User: A glutamate sits on a strand next to two glycines, with helices nearby. What can a nanobody do with this site on a YCII-related domain-containing protein?

The target sequence: MEYMILIYADEARYEAMEEGQMASLMAEFAGYTQALEAAGVLRGGGELAPVGSATSVRVRNGKPVVTDGPFAETKEQLGGYYLLACANLDEALVWAGRCPVASLGTIEVRPVTA

The starting nanobody: DVQLVESGGGLVHPGGSLRLSCAASGRSITRYSMGWFRQAPGKDREFVAAISWLLALTYYADSVQGRFTISRDNDKNSVYLQMNSLKPEDTAVYYCAAVRYFREYDTAEDYDYWGRGTQVTVSS

Predicted complex (target, then binder):
């Protein structure tokens, strides 16, 4: 049973963090990733470039429309993810609550069905 | 700009271990993703390992998976490569590299800043 741990945060908050705060957050993430590995649940992950680097594509009336940026403006932007192999949703939610960003932004847990 | 200086290279017997350091200066590497590349004589520079700046996700070339470990210490503004179970084919100049965020973590041309390298020689 695999679950996506989708990490949302306001990117402006990262940009505004002073050096010491950012270094502490990065240390928390290193510890968190190590804990996921040690528990044998980590299957993958990705770290996304800033939302300003996104490109959106849609097709309307048979024509592609390509625009710079995300398709929607949001208060919190998707910045990364983990793929976890957990026994059930309750286990995945425990890990989500331990993610360093859980106290700064939002962690969305989505089951991977196929 | 980021200045990168590698150290810790040297001569080691097969099966031995070595720890490379990459000290950064001029700017903190806190917001940079980091990579290690190597180049043997007469060959192209090849990917070894990378670590993402925020989540600390790690990536390794197949040839070093399970033997090498990349890590970082932001307090020391440094990145490390622990190399275990060294083989003669690991002989190369090892380069540290940095970029704000990956496009392709295993592609040298996507990195903006480079060190000048440290020699690692594995031989009897």
């Amino acid at each position: 049973m695999e679950y996506m741990i989708l990490i949302y945060a306001d990117e402006a908050r990262y940009e505004a963090m002073e050096e010491g705060q950012m270094a502490s957050l990065m240390a928390e993430f290193a510890g968190y990733t190590q804990a996921l590995e040690a528990a044998g649940v980590l299957r993958g992950g990705g770290e996304l470039a800033p939302v300003g680097s996104a490109t959106s594509v849609r097709v309307r009336n048979g024509k592609p429309v390509v625009t710079d940026g995300p398709f929607a403006e949001t208060k919190e932007q998707l910045g990364g993810y983990y793929l976890l192999a957990c026994a059930n949703l309750d286990e995945a939610l425990v890990w989500a609550g331990r993610c360093p960003v859980a106290s700064l932004g939002t962690i969305e847990v989505r089951p991977v069905t196929a | 700009d980021v200045q990168l200086v590698e150290s810790g290279g040297g001569l080691v017997h097969p099966g031995g271990s070595l720890r490379l350091s990459c000290a950064a200066s001029g700017r903190s590497i806190t917001r940079y993703s980091m990579g290690w590349f190597r180049q043997a004589p007469g060959k192209d520079r090849e990917f070894v390992a990378a670590i993402s700046w925020l989540l600390a996700l790690t990536y390794y070339a197949d040839s070093v998976q399970g033997r090498f470990t990349i890590s970082r210490d932001n307090d020391k503004n440094s990145v490390y490569l622990q190399m275990n179970s060294l083989k003669p084919e690991d002989t190369a100049v090892y380069y540290c590299a940095a970029v704000r965020y990956f496009r392709e973590y295993d592609t040298a041309e996507d990195y903006d800043y480079w060190g000048r390298g440290t020699q690692v020689t594995v031989s009897s």

Expert: That is target Glu47, which the binder's CDR2 loop contacts while CDR1 meets the helices. All structures and outcomes here are predicted rather than measured. Numbering is sequential along each chain, without an antibody scheme. Each round changes the binder's baseline, the best design so far.

User: What does serine 52 to asparagine do in CDR2?

Expert: It is superior by the score and becomes the baseline. Both side chains hydrogen-bond to target Glu47. Binder Trp53 gains target Met26 while binder Leu55 loses a backbone hydrogen bond, so the contacts give no clear reason.

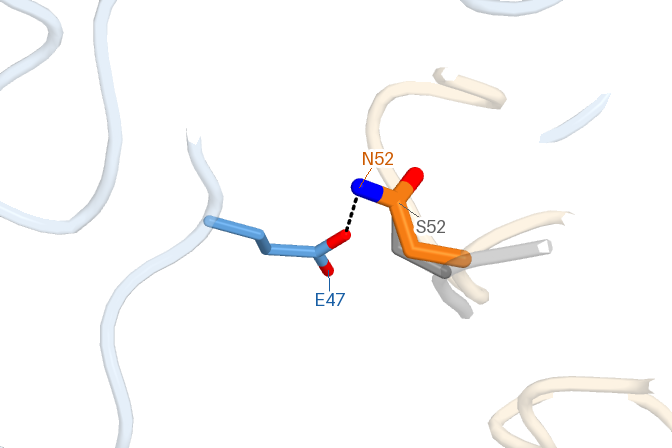
Serine 52 to asparagine beside target Glu47, with the old side chain gray, the new orange and target residues blue. Each close-up shows one of several predicted models, with close polar atoms joined by dashes; the discussion ignores those that don't recur across predictions.

User: And asparagine 52 to aspartate with leucine 57 to phenylalanine?

Expert: Far inferior by the score, with no reliable placement. Aspartate may repel target Glu47, or phenylalanine may crowd the spot where leucine meets target Gly45, Gly46 and Tyr82.

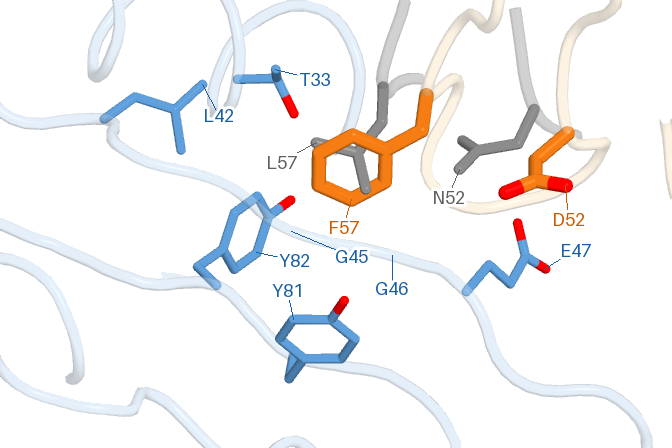
Asparagine 52 to aspartate and leucine 57 to phenylalanine near target Gly45, Glu47 and Tyr82.

User: Take threonine 30 to isoleucine, arginine 31 to tyrosine, alanine 56 to glycine and threonine 107 to serine.

Expert: These are expected to reduce affinity sharply, and the complex becomes uncertain. Tyrosine cannot reproduce arginine's salt bridge to target Glu19, and glycine removes the methyl against target Ala30, but no single cause stands out.

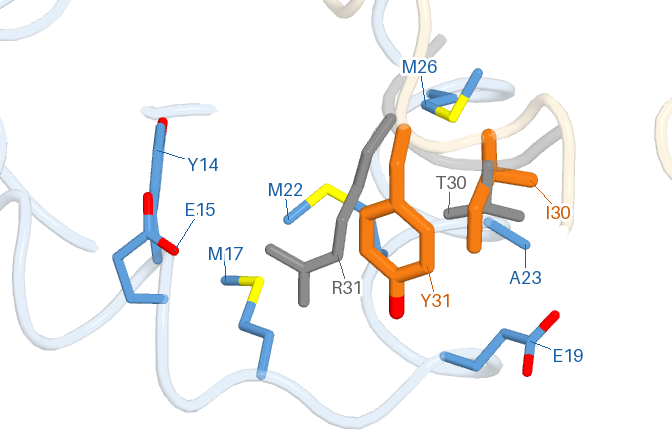
Threonine 30 to isoleucine and arginine 31 to tyrosine near target Tyr14, Glu19 and Met22.

User: What about serine 28 to threonine with threonine 30 to isoleucine?

Expert: This CDR1 pair is expected to enhance affinity and is kept. Thr28 sits more closely against target Glu19. Ile30 retains target Glu19, Met22 and Met26 and adds Ala23, plausibly suiting that largely nonpolar helix face.

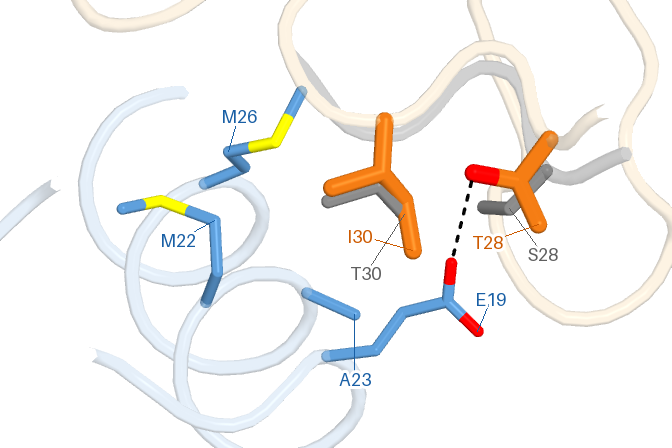
Serine 28 to threonine and threonine 30 to isoleucine by target Glu19, Met22, Ala23 and Met26.

User: Arginine 31 to tyrosine with tryptophan 53 to histidine?

Expert: By the score, that is inferior. Tyr31 loses arginine's hydrogen bonds to the backbone of target Tyr14 and Met17. His53 gains a hydrogen bond to target Tyr14 but gives up both methionines.

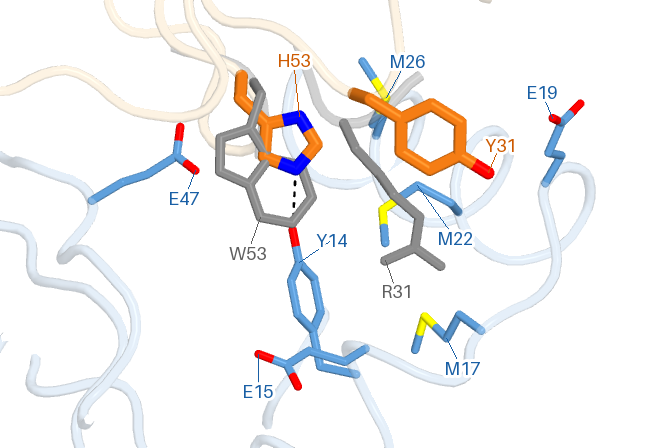
Arginine 31 to tyrosine and tryptophan 53 to histidine near target Tyr14, Met17, Met22 and Met26.

User: How do leucine 54 to aspartate and tyrosine 59 to asparagine fare?

Expert: They are far inferior by the score, giving no dependable binding mode. Leu54 nestles against target Tyr14, Leu25 and Phe29, where burying a charge is probably costly. Binder Tyr59 only grazes target Gly45.

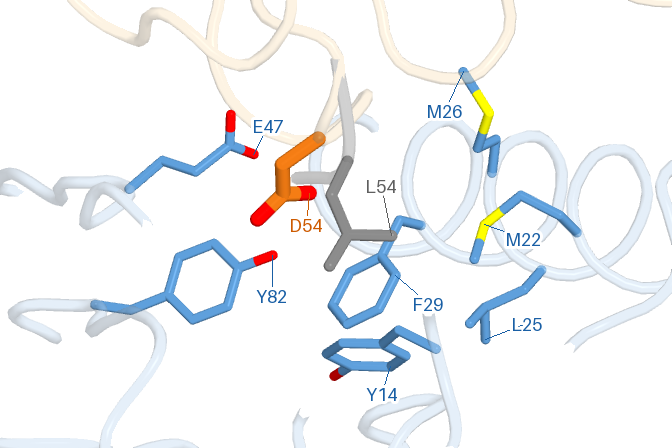
Leucine 54 to aspartate, laid onto the baseline's pose, near target Tyr14, Leu25 and Phe29.

User: And asparagine 52 to arginine alone?

Expert: It is expected to reduce affinity. Arginine touches target Glu47 without forming a salt bridge, and binder Trp53 loses its backbone hydrogen bond there. The long side chain may disturb the loop.

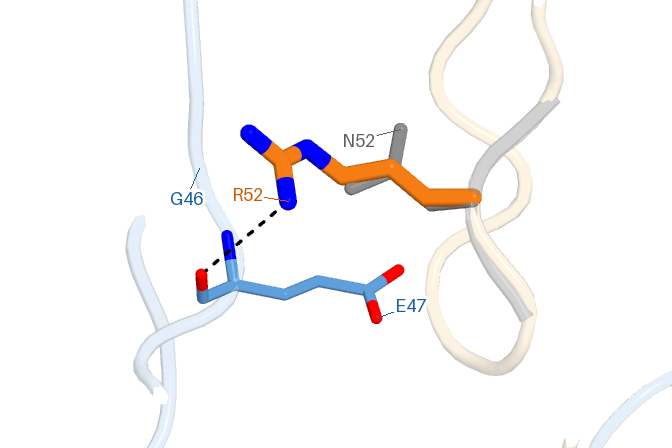
Asparagine 52 to arginine beside target Gly46 and Glu47.

User: Arginine 31 to tyrosine with threonine 58 to arginine?

Expert: A large drop in affinity is expected. Arg58 gains a salt bridge to target Glu37, but Tyr31 keeps only target Met22. Every variant with Tyr31 has fallen behind, suggesting that arginine's hydrogen bonds matter, though the change never comes alone.

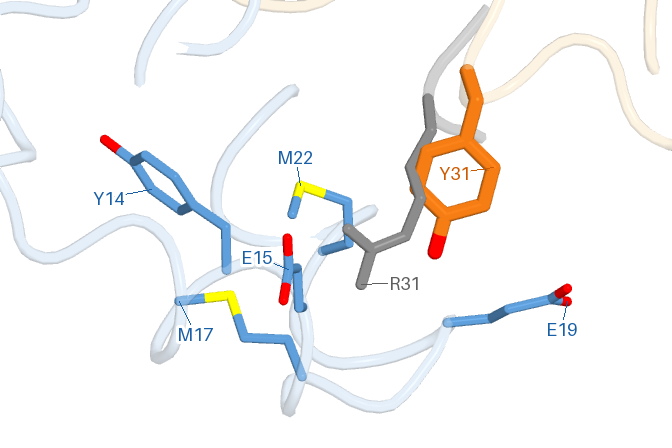
Arginine 31 to tyrosine near target Tyr14, Met17 and Met22.

User: Consider serine 33 to alanine, tryptophan 53 to glutamine, leucine 55 to tyrosine and tyrosine 101 to arginine.

Expert: The set is superior by the score, and all four carry forward. Tyr55 keeps leucine's contacts with target Ile7, Phe29 and Tyr82, adds Gly46, Glu47 and Gly80, and hydrogen-bonds to the Gly80 backbone. In CDR3, Arg101 forms a salt bridge with target Glu47. Gln53 sheds tryptophan's packing, and Ala33 makes no lasting contact. The credit cannot be divided.

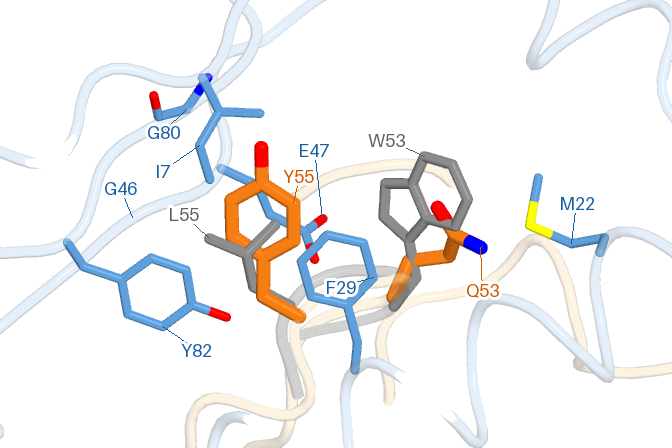
Leucine 55 to tyrosine and tryptophan 53 to glutamine near target Ile7, Phe29, Gly80 and Tyr82.

User: Tyrosine 59 to phenylalanine with aspartate 110 to glycine?

Expert: The score is essentially level, so the baseline stays. Phe59 lacks the hydroxyl now bonding to target Gly45's backbone, and binder Arg101 loses its salt bridge, so neither bond looks essential. Binder position 110 stays off the target.

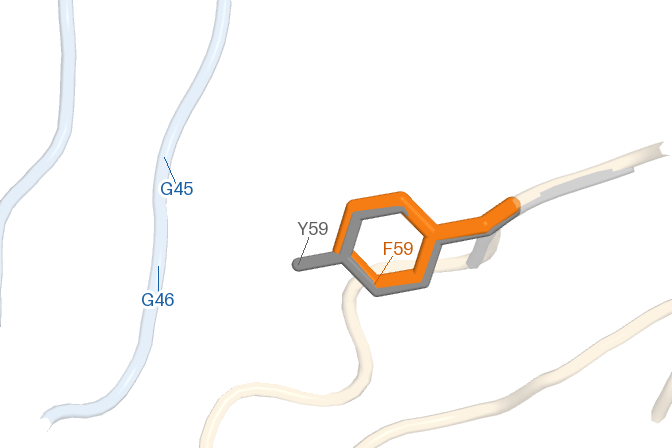
Tyrosine 59 to phenylalanine beside target Gly45 and Gly46.

User: What of leucine 54 to glutamine, tyrosine 55 to leucine, arginine 100 to isoleucine and arginine 101 to threonine?

Expert: Together they are far inferior by the score. Gln54 hydrogen-bonds to target Tyr14 but loses Met26, and Leu55 loses target Ile7, Gly46 and Gly80. The arginines' salt bridges to target Glu15 and Glu47 also disappear.

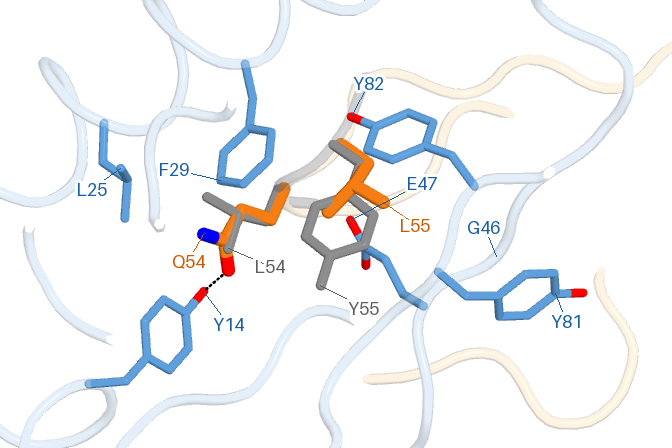
Leucine 54 to glutamine and tyrosine 55 to leucine near target Tyr14, Phe29 and Tyr82.

User: Tyrosine 55 to histidine with arginine 100 to threonine?

Expert: Expected affinity falls steeply, and no convincing complex emerges. Histidine is probably too short to reach target Gly80, and threonine has no charge to pair with target Glu15.

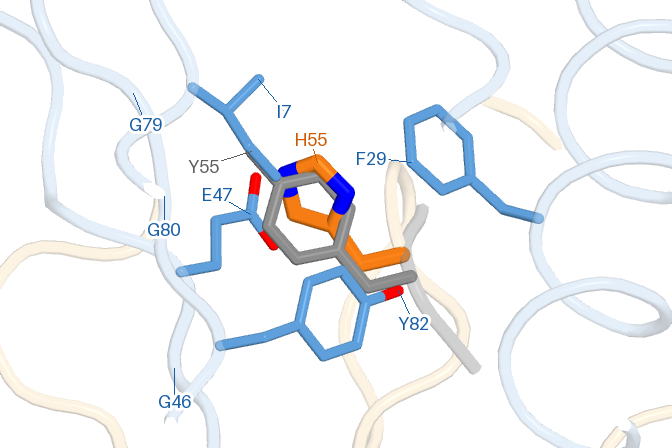
Tyrosine 55 to histidine near target Ile7, Phe29, Gly80 and Tyr82.

User: Suppose isoleucine 30 to phenylalanine, glutamine 53 to histidine, leucine 54 to tyrosine and alanine 56 to leucine.

Expert: That is far inferior by the score, with the binder's position unresolved. Larger side chains may overfill the spaces against target Met26, Phe29 and Ala30.

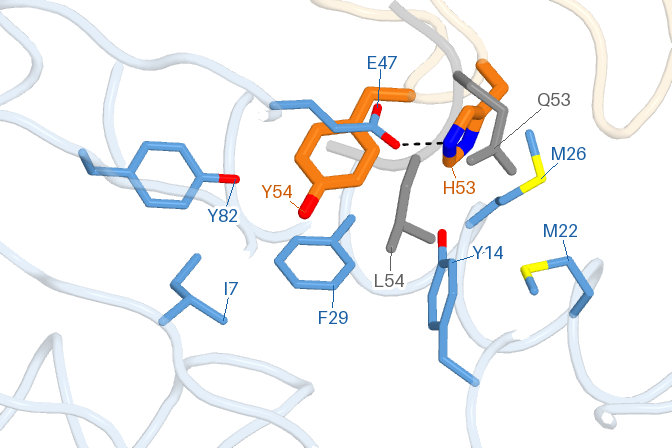
Glutamine 53 to histidine and leucine 54 to tyrosine near target Tyr14, Met26 and Phe29.

User: And isoleucine 29 to tryptophan with tyrosine 59 to phenylalanine?

Expert: The pair is expected to enhance affinity and joins the baseline. Neither new residue steadily touches the target. Binder Ile30 regains target Ala23, while the Gly45 hydrogen bond and binder Arg101's salt bridge go. Trp29 might reshape CDR1, but the contacts leave the gain unexplained.

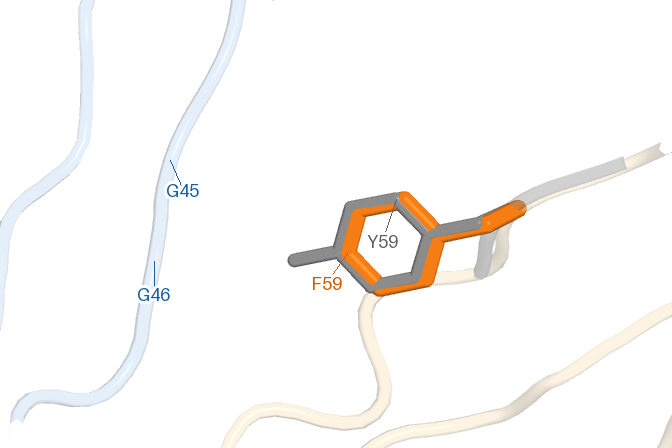
Tyrosine 59 to phenylalanine near target Gly45 and Gly46.

User: Asparagine 52 to leucine with leucine 54 to isoleucine?

Expert: These are expected to reduce affinity greatly. Leu52 still touches target Glu47, but Ile54 keeps Phe29 while losing Tyr14, Leu25 and Met26. Shape seems to matter here as well as hydrophobicity.

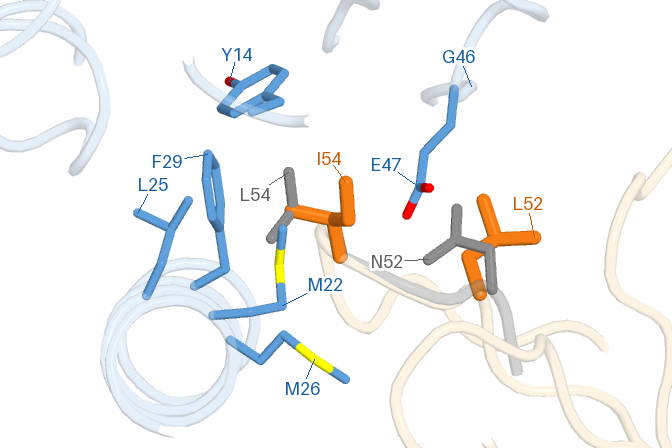
Asparagine 52 to leucine and leucine 54 to isoleucine near target Tyr14, Phe29 and Glu47.

User: Asparagine 52 to valine with leucine 57 to glutamine?

Expert: By the score they are far inferior, with no trustworthy pose. Valine puts a branched, nonpolar group beside target Glu47, and glutamine replaces the nonpolar cover over target Gly45 and Gly46. Either could be responsible.

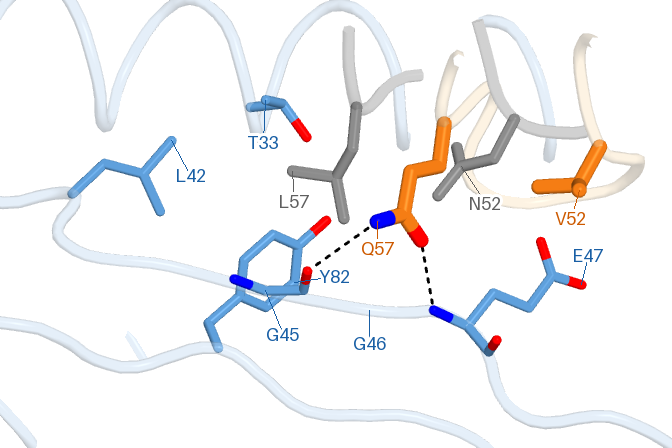
Asparagine 52 to valine and leucine 57 to glutamine near target Gly45, Gly46 and Glu47.

User: Glutamine 53 to phenylalanine with tyrosine 55 to leucine?

Expert: This is inferior by the score. Phe53 gains packing against target Met22 and Met26, but Leu55 again loses target Ile7, Gly46 and Gly80, which apparently outweighs it.

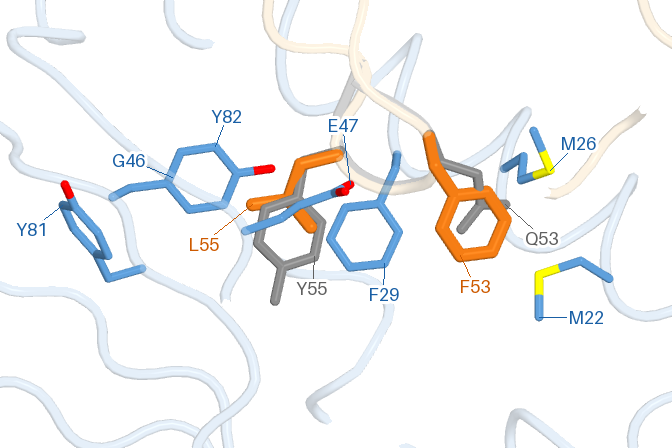
Glutamine 53 to phenylalanine and tyrosine 55 to leucine near target Met22, Met26, Phe29 and Tyr82.

User: Which design comes out best?

Expert: The baseline from the round introducing Trp29 and Phe59. It is far superior to the start by the score, with a confidently predicted interface.

Its sequence: DVQLVESGGGLVHPGGSLRLSCAASGRTWIRYAMGWFRQAPGKDREFVAAINQLYALTFYADSVQGRFTISRDNDKNSVYLQMNSLKPEDTAVYYCAAVRRFREYDTAEDYDYWGRGTQVTVSS

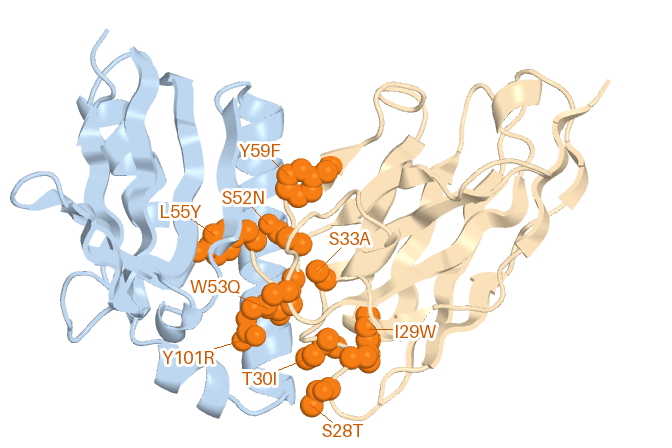
The final complex, target pale blue and binder pale orange, with side chains that differ from the start as orange spheres.

User: So what does this target want?

Expert: The predictions favor a CDR2 built on binder Leu54 and Tyr55, both hydrogen-bonding through their backbones to target Glu47. Leucine fits against target Tyr14, Leu25, Met26 and Phe29, while tyrosine spans target Ile7, Phe29 and Tyr82 and bonds to Gly80. Around them, the binder does best with compact, polar Asn52, small Ala56 and nonpolar Leu57.

Elsewhere, they favor binder Ile30 on the target's methionines, Arg31 bonding to the backbone of target Tyr14 and Met17, and Arg100 paired with target Glu15. They disfavor arginine at binder position 52 and, less certainly because the changes come in groups, tyrosine at 31, polar or differently shaped residues at 54, and shorter side chains at 55.